Biochemist: Which surface of the target does this nanobody cover?

Structural biologist: The modelled site spans a short helix, neighbouring strands and loops, and the C-terminal tail of a MoaD/ThiS family protein from a Nitrospinota bacterium. However plausible they seem, all the structures and binding effects here are computed, not measured.

Biochemist: The target sequence is: MRIILLPKGEEQEFSGRRRVAEVLKALDILPETVLVVKDNTLVTADEMVEADAVLRIIPVISGGHSGEMYQVS

The starting nanobody is: EVQLVESGGGLVQAGGSLRLSCAASGRTSSTMVLGWFRQAPGKERTFVARIYSGGGPTYYADSVKGRFTISRDNAKNTVYLQMNSLKPEDTAIYYCAALELGGDGYLEIYWGQGTQVTVSS

Backbone model:
């Protein structure tokens, strides 16, 4: 699966099907600091995703502005 | 073109309760996600809870599970955060957020002004 870290668009690859939480842990990302989008849908840390999934990870840190847009598909 | 107004913050003793409200106005939809985030002094903003405007599952950060409950009132376009068993580490500015996944392939994020919650020991 492909992991795209927004807004910079850096990519990571993972093999096989796994939980979103496992992906975030492997990247040293706390689930509460990000939003995860798959196929134009917000997904939760508990959800299983398939080996061919593309996940976009969006940080929710301070300094974000109302009306910010992130390309998610 | 979504405006969010938080209310209900204040000073409360540890073990106490508060209920936050967030009124959404402007263009809204059933696919919009409403949520709460918080920023403690000297720390980054973190996720607390979210709910879909059209209904569906709620999701909570591990640090608040069992203590906080998110809910909504569709007739008023309002989302609530019931905070029970408050701890000093819950002290933060609490922000309401609206997240819209458009059919154009973009996620838009709108933020409220924030409401201060202070939990004294």
């Amino acid at each position: 699966m492909r992991i795209i870290l927004l807004p910079k668009g850096e990519e990571q690859e993972f093999s096989g099907r796994r939980r979103v939480a496992e992906v975030l842990k492997a990247l040293d990302i706390l689930p509460e600091t990000v939003l995860v989008v798959k196929d134009n849908t917000l997904v939760t840390a508990d959800e299983m995703v398939e080996a061919d999934a593309v996940l976009r990870i969006i940080p929710v840190i301070s300094g974000g502005h109302s009306g910010e847009m992130y390309q998610v598909s | 073109e979504v405006q969010l107004v938080e209310s209900g913050g204040g000073l409360v003793q540890a073990g106490g309760s508060l209920r936050l409200s967030c009124a959404a106005s402007g263009r809204t939809s059933s696919t919009m996600v409403l949520g709460w985030f918080r920023q403690a002094p000297g720390k980054e903003r973190t996720f607390v809870a979210r709910i879909y405007s059209g209904g569906g599952p709620t999701y909570y950060a591990d640090s608040v599970k069992g203590r906080f409950t998110i809910s909504r009132d569709n007739a008023k376009n309002t989302v609530y955060l019931q905070m029970n068993s408050l701890k000093p580490e819950d002290t933060a500015i609490y922000y309401c957020a609206a997240l819209e996944l458009g059919g154009d392939g973009y996620l838009e994020i709108y933020w409220g002004q924030g409401t201060q919650v202070t939990v004294s020991s």

Numbering runs sequentially along each chain, with no antibody scheme. Each trial edits the template, meaning the best design so far. What does R50I do in the binder's second recognition loop, CDR2?

Structural biologist: R50I is predicted to be harmful. It replaces a long, charged hydrogen-bond donor with a branched hydrocarbon. Neither the starting design nor the variant can be placed reliably on the target, so contacts cannot explain the loss.

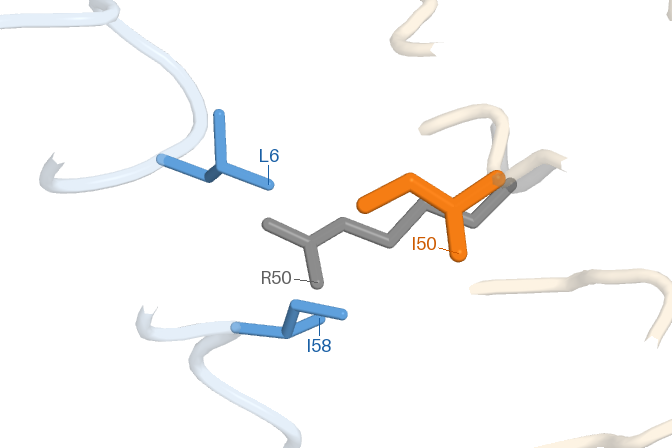
R50I near target Leu6 and Ile58, with the old binder laid onto the new pose, the old side chain gray, the new one orange and target residues blue. These views use one predicted model apiece and draw its polar contacts as dashes; some don't hold up in repeat predictions, and the text doesn't count them.

Biochemist: What about G105A with E108M, in CDR3?

Structural biologist: The modelled interaction gets weaker. Alanine restricts a backbone that glycine leaves flexible, and methionine removes a negative charge. With the binding geometry uncertain, I cannot say which matters.

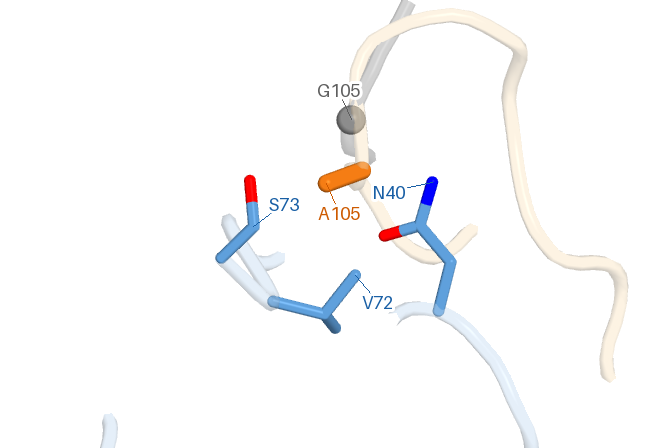
G105A with target Asn40, Val72 and Ser73.

Biochemist: And M32Q, in CDR1?

Structural biologist: It is predicted to be harmless but brings no gain, so the template stays. Glutamine offers a polar amide, yet finds no consistent partner on the target here.

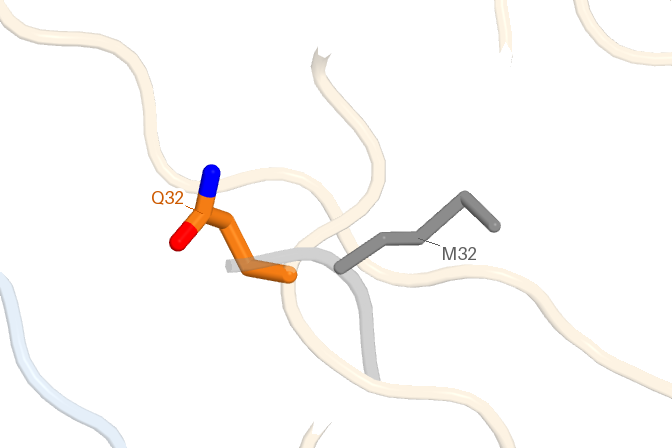
M32Q, with no target residue close enough to be drawn.

Biochemist: How does I109Y in CDR3 fare?

Structural biologist: By the model, it is about as likely to bind as the template and is not kept. An aromatic ring replaces a smaller aliphatic group, and the binder's placement remains unresolved.

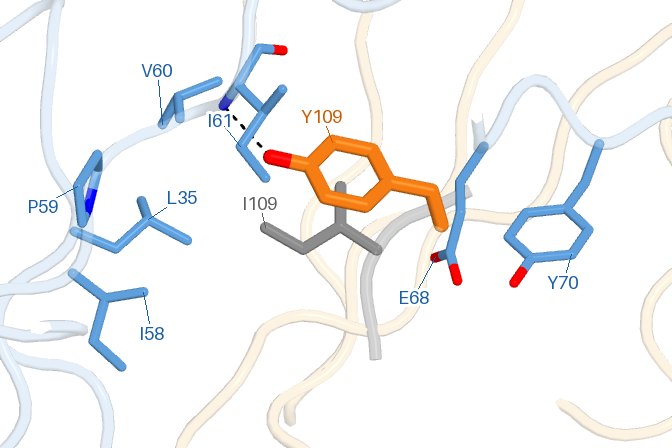
I109Y among target residues including Leu35, Ile58, Ile61 and Tyr70.

Biochemist: What comes of Y106D with L107M, in the same loop?

Structural biologist: The pair is predicted to destabilize the complex. One edit trades a ring for a small acid, and the other makes a hydrophobic side chain more flexible. No trustworthy contacts explain the result.

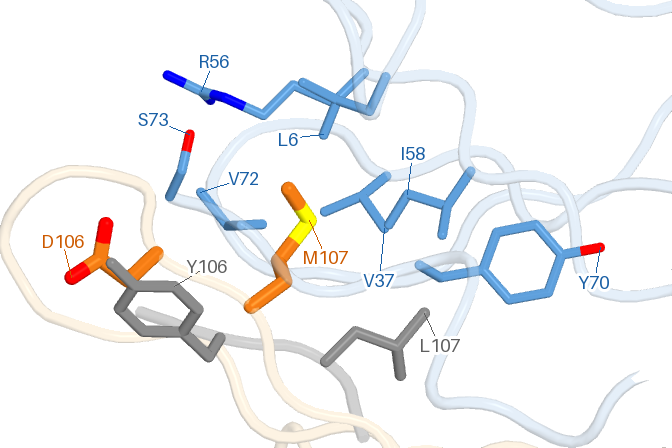
Y106D and L107M near target residues including Val37, Ile58, Tyr70 and Val72.

Biochemist: Staying in CDR3, what about D104E with Y110W?

Structural biologist: The modelled interaction is essentially unchanged, so neither is kept. Binder Trp110 lies against Ser66 and Gly67 in the target's tail, while binder Glu104 has no lasting contact. The large ring's packing brings no evident net benefit.

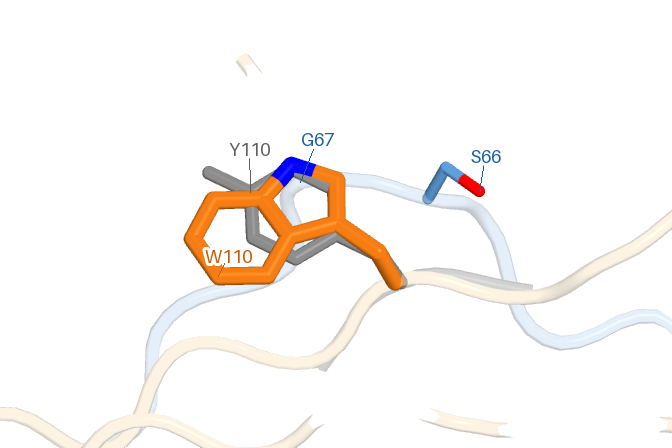
Y110W with target Ser66 and Gly67.

Biochemist: And Y59H in CDR2 together with L107R?

Structural biologist: That variant is less likely to bind, by the model. Both edits reduce hydrophobic character, and arginine adds a charge, but where these side chains meet the target is uncertain.

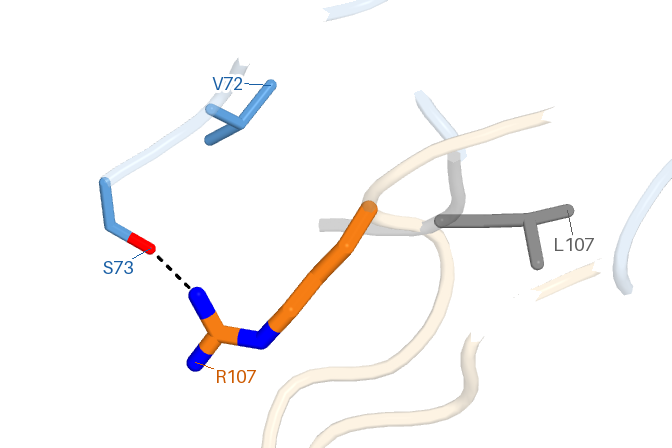
L107R near target Val72 and Ser73, with the old binder laid onto the new pose.

Biochemist: What about Y59I and L107F at those positions?

Structural biologist: They are predicted to be harmful too. Both replacements are hydrophobic, so polarity alone seems unlikely to explain both trials. The binder's position is too doubtful to say more.

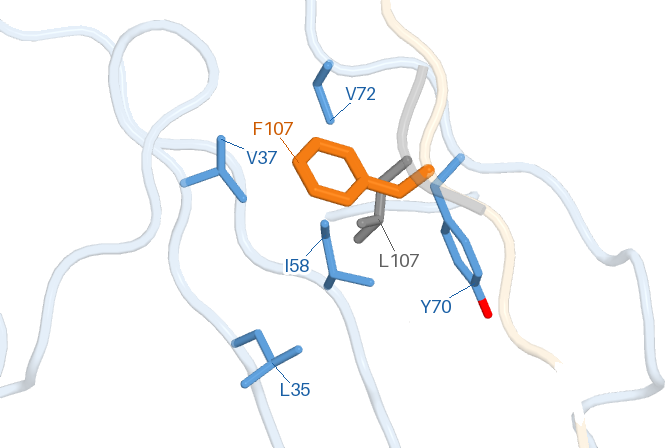
L107F with target Leu35, Val37, Ile58, Tyr70 and Val72.

Biochemist: How about V33A in CDR1 with G102S in CDR3?

Structural biologist: The modelled interaction gets weaker, leaving the starting design as the template. Alanine trims hydrophobic bulk and serine adds a hydroxyl, but no dependable structure shows what either does.

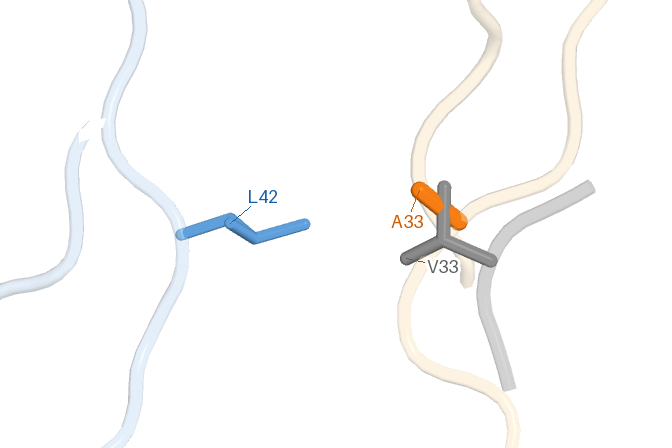
V33A with target Leu42.

Biochemist: What do G54R and P57V do in CDR2?

Structural biologist: Together they are predicted to stabilize the complex greatly, and this becomes the template. The previously unsettled binder now has a defined placement. Its Arg54 forms a salt bridge with target Glu47, and its Val57 rests against target Thr44. Charge pairing and contact with threonine's methyl group could anchor CDR2 on this target loop. Replacing glycine and proline may also reshape the backbone, and the trial does not separate the two edits.

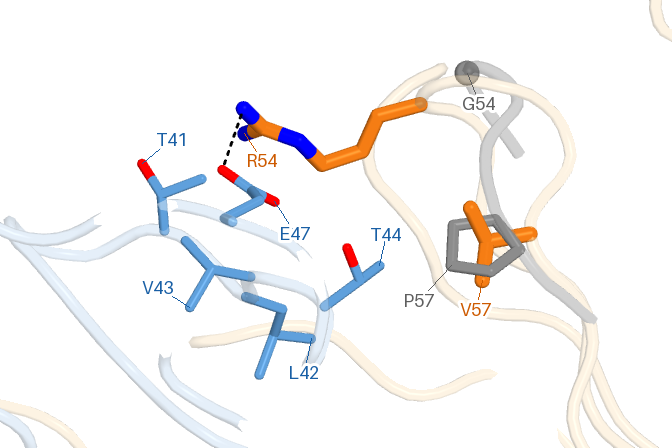
G54R and P57V beside target Thr41 through Thr44 and Glu47, with the old binder laid onto the new pose.

Biochemist: On that template, what about V33P with I109L?

Structural biologist: The variant is far less likely to bind, by the model. In the template, binder Val33 touches target Leu42, and binder Ile109 meets target Met69 and Tyr70. After the edits, the placement becomes unreliable. Proline might distort CDR1, or leucine's different branching might fit poorly.

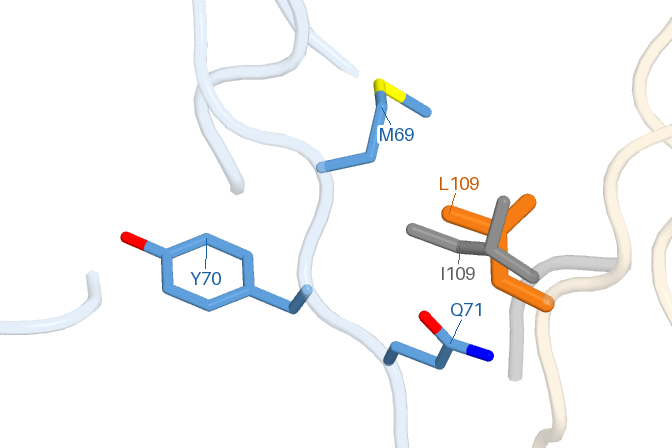
I109L near target Met69, Tyr70 and Gln71, with the variant laid onto the earlier design's pose.

Biochemist: And Y59R with I109W?

Structural biologist: This pair is predicted to be harmful. Binder Tyr59 lies against Pro31 and Glu32 of the target's helix and hydrogen-bonds to the backbone of target Ala45, whereas arginine only grazes Ala45. Binder Trp109 meets target Leu35 and Ile61 instead of Met69 and Tyr70. Elsewhere, binder Met32 and Arg45 gain contacts while Val33 and Leu101 lose some. Losing tyrosine's combined packing and hydrogen bonding is a plausible cost, though the tryptophan may contribute.

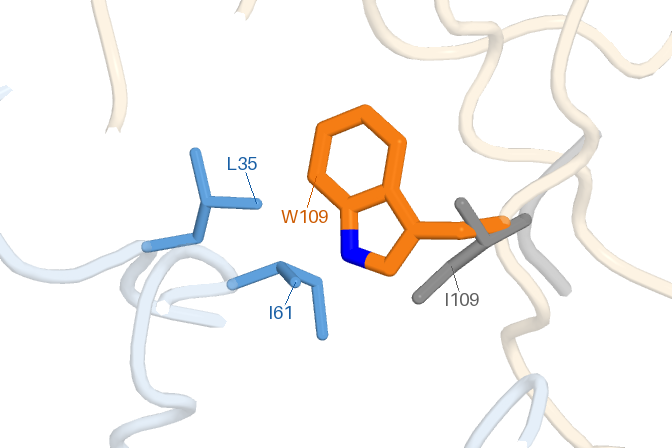
I109W near target Leu35 and Ile61, with the old binder laid onto the new pose.

Biochemist: What happens with R50L and R54F?

Structural biologist: The modelled interaction gets much weaker. In the template, binder Arg50 hydrogen-bonds to the backbones of target Pro31, Glu32 and Val34 and leans on Glu32 and Leu35, while binder Arg54 pairs with target Glu47. Hydrocarbon side chains can supply neither hydrogen bonds nor charge, which may be why the variant has no settled position.

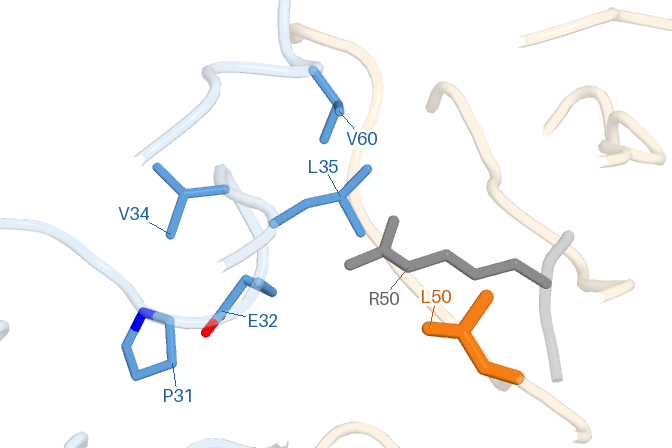
R50L with target Pro31, Glu32, Val34, Leu35 and Val60.

Biochemist: What about V57P together with L99G in CDR3?

Structural biologist: They are predicted to destabilize the complex severely. Binder Val57 sits on target Thr44 and binder Leu99 brushes target Leu35 and Leu42, but the variant cannot be placed convincingly. Restoring proline may undo a useful CDR2 shape, although glycine could also loosen CDR3.

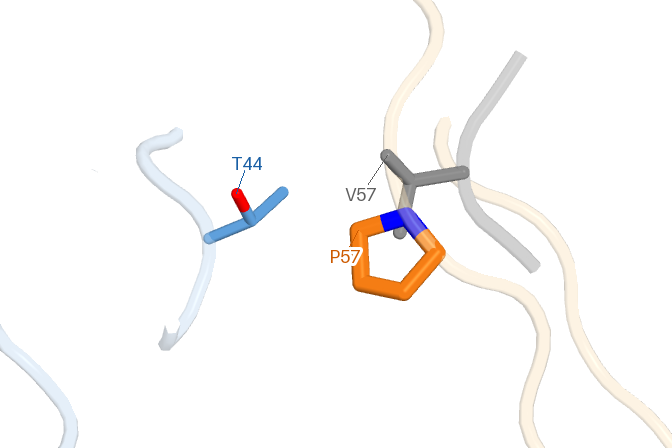
V57P with target Thr44.

Biochemist: And L107M alone?

Structural biologist: It makes the binder less likely to bind, by the model. Both side chains contact target Leu35, so the contacts do not explain the difference. Perhaps branched leucine fits with less loss of freedom than flexible methionine.

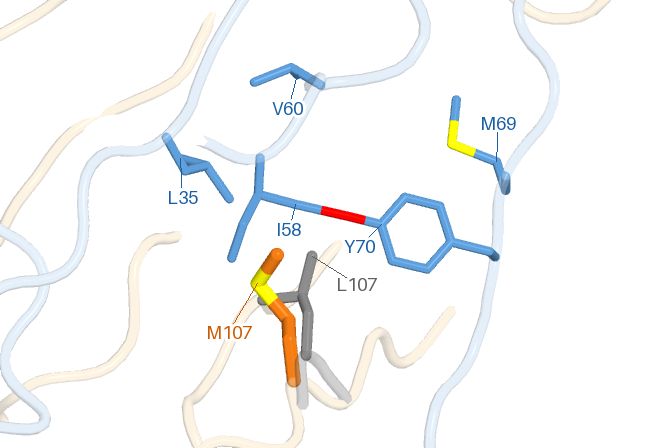
L107M with target Leu35, Ile58, Val60, Met69 and Tyr70.

Biochemist: How does M32Q fare alongside G102S?

Structural biologist: The combination is predicted to be very helpful, and both edits enter the template. Binder Met32 has no regular partner, whereas Gln32 hydrogen-bonds to the backbones of target Asn40 and Leu42 and nestles against Thr41 and Leu42. Binder Ser102, like the glycine, only skims target Asn40. Elsewhere, binder Arg54 reaches target Thr41, binder Gly105 forms a backbone hydrogen bond with target Ser73, and binder Ile109 gains target Ile61, while binder Leu107 leaves target Leu35.

The amide's bonds are an attractive explanation, but neither edit is isolated on this template. Glutamine makes no difference in the starting design, so any benefit may depend on the altered CDR2 or on the serine.

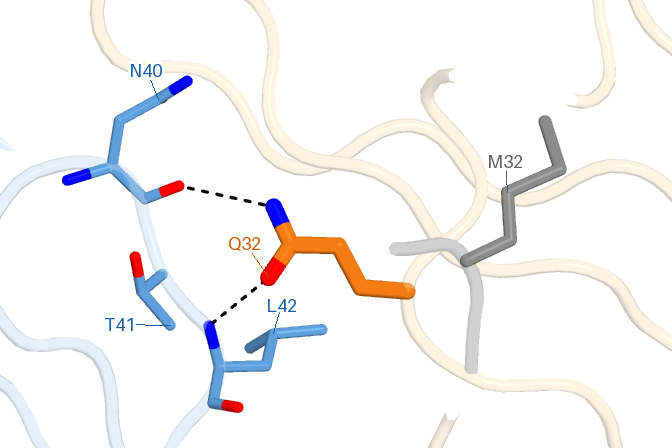
M32Q near target Asn40, Thr41 and Leu42, with the old binder laid onto the new pose.

Biochemist: What does L101I do in CDR3?

Structural biologist: The modelled interaction gets stronger, and the edit is carried forward. Isoleucine keeps leucine's contacts with target Val37, Asn40 and Thr41 but exchanges Leu42 for Val72. Branching nearer the backbone may help it fit between the target's strand and tail. Binder Glu44 and Arg45 also gain target Gly63 and His65, respectively, and binder Leu107 replaces Ile109 against target Tyr70.

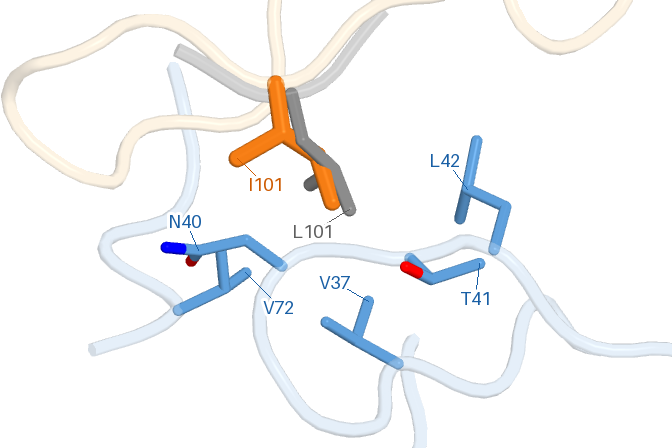
L101I with target Val37, Asn40, Thr41, Leu42 and Val72.

Biochemist: And Y106F with I109V?

Structural biologist: The pair is predicted to be harmless, without improving on the template. Binder Phe106 retains tyrosine's contacts with target Met69 and Gln71 and adds Tyr70. The shorter Val109 loses hold of target Ile61, while binder Arg54 adds packing against target Glu47. The hydroxyl and the Ile61 contact seem dispensable, unless opposing effects cancel.

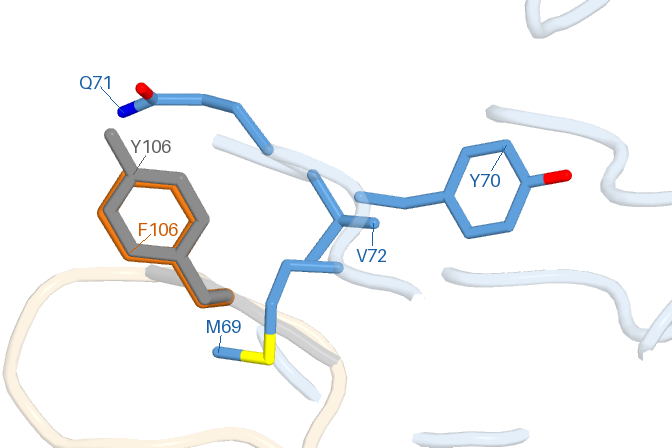
Y106F with target Met69, Tyr70, Gln71 and Val72.

Biochemist: Which design is best overall?

Structural biologist: The one carrying M32Q, G54R, P57V, L101I and G102S. By the model, it is far more likely to bind than the starting design, and its interface is confidently predicted. Its sequence is: EVQLVESGGGLVQAGGSLRLSCAASGRTSSTQVLGWFRQAPGKERTFVARIYSRGGVTYYADSVKGRFTISRDNAKNTVYLQMNSLKPEDTAIYYCAALEISGDGYLEIYWGQGTQVTVSS

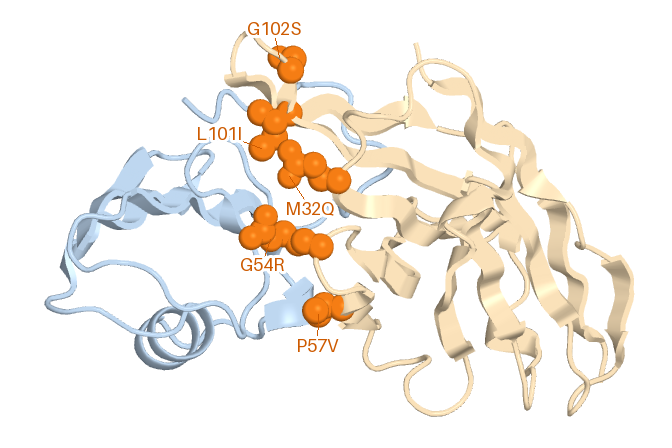
The whole final complex, with the target pale blue, the binder pale orange and side chains that differ from the start as orange spheres.

Biochemist: So what does this target want from a binder?

Structural biologist: The predictions favor polar anchors around hydrophobic packing. In CDR2, that means Arg50 donating hydrogen bonds to the backbone around the target's helix, Arg54 pairing with target Glu47, a compact Val57 on target Thr44, and Tyr59 supplying both a ring and a hydrogen bond. In CDR1, they favor the Gln32 amide facing the backbone of target Asn40 and Leu42, with binder Val33 alongside.

In CDR3, they favor branched hydrophobic side chains, with Ile101 against target Val37 and Val72, and binder Leu107 against target Ile58 and Tyr70. Tyrosine or phenylalanine serves at binder position 106, and the backbones of binder Gly105 and Leu107 bond to the target's tail. The framework contributes too, with Phe37 and Phe47 on target Val60, and binder Lys65 paired with target Glu32.

The predictions argue against aliphatic replacements for binder Arg50 and against methionine at 107. They also disfavor proline at binder positions 33 or 57, glycine at 99, and replacing Arg54 or Tyr59, though those warnings rest on paired edits.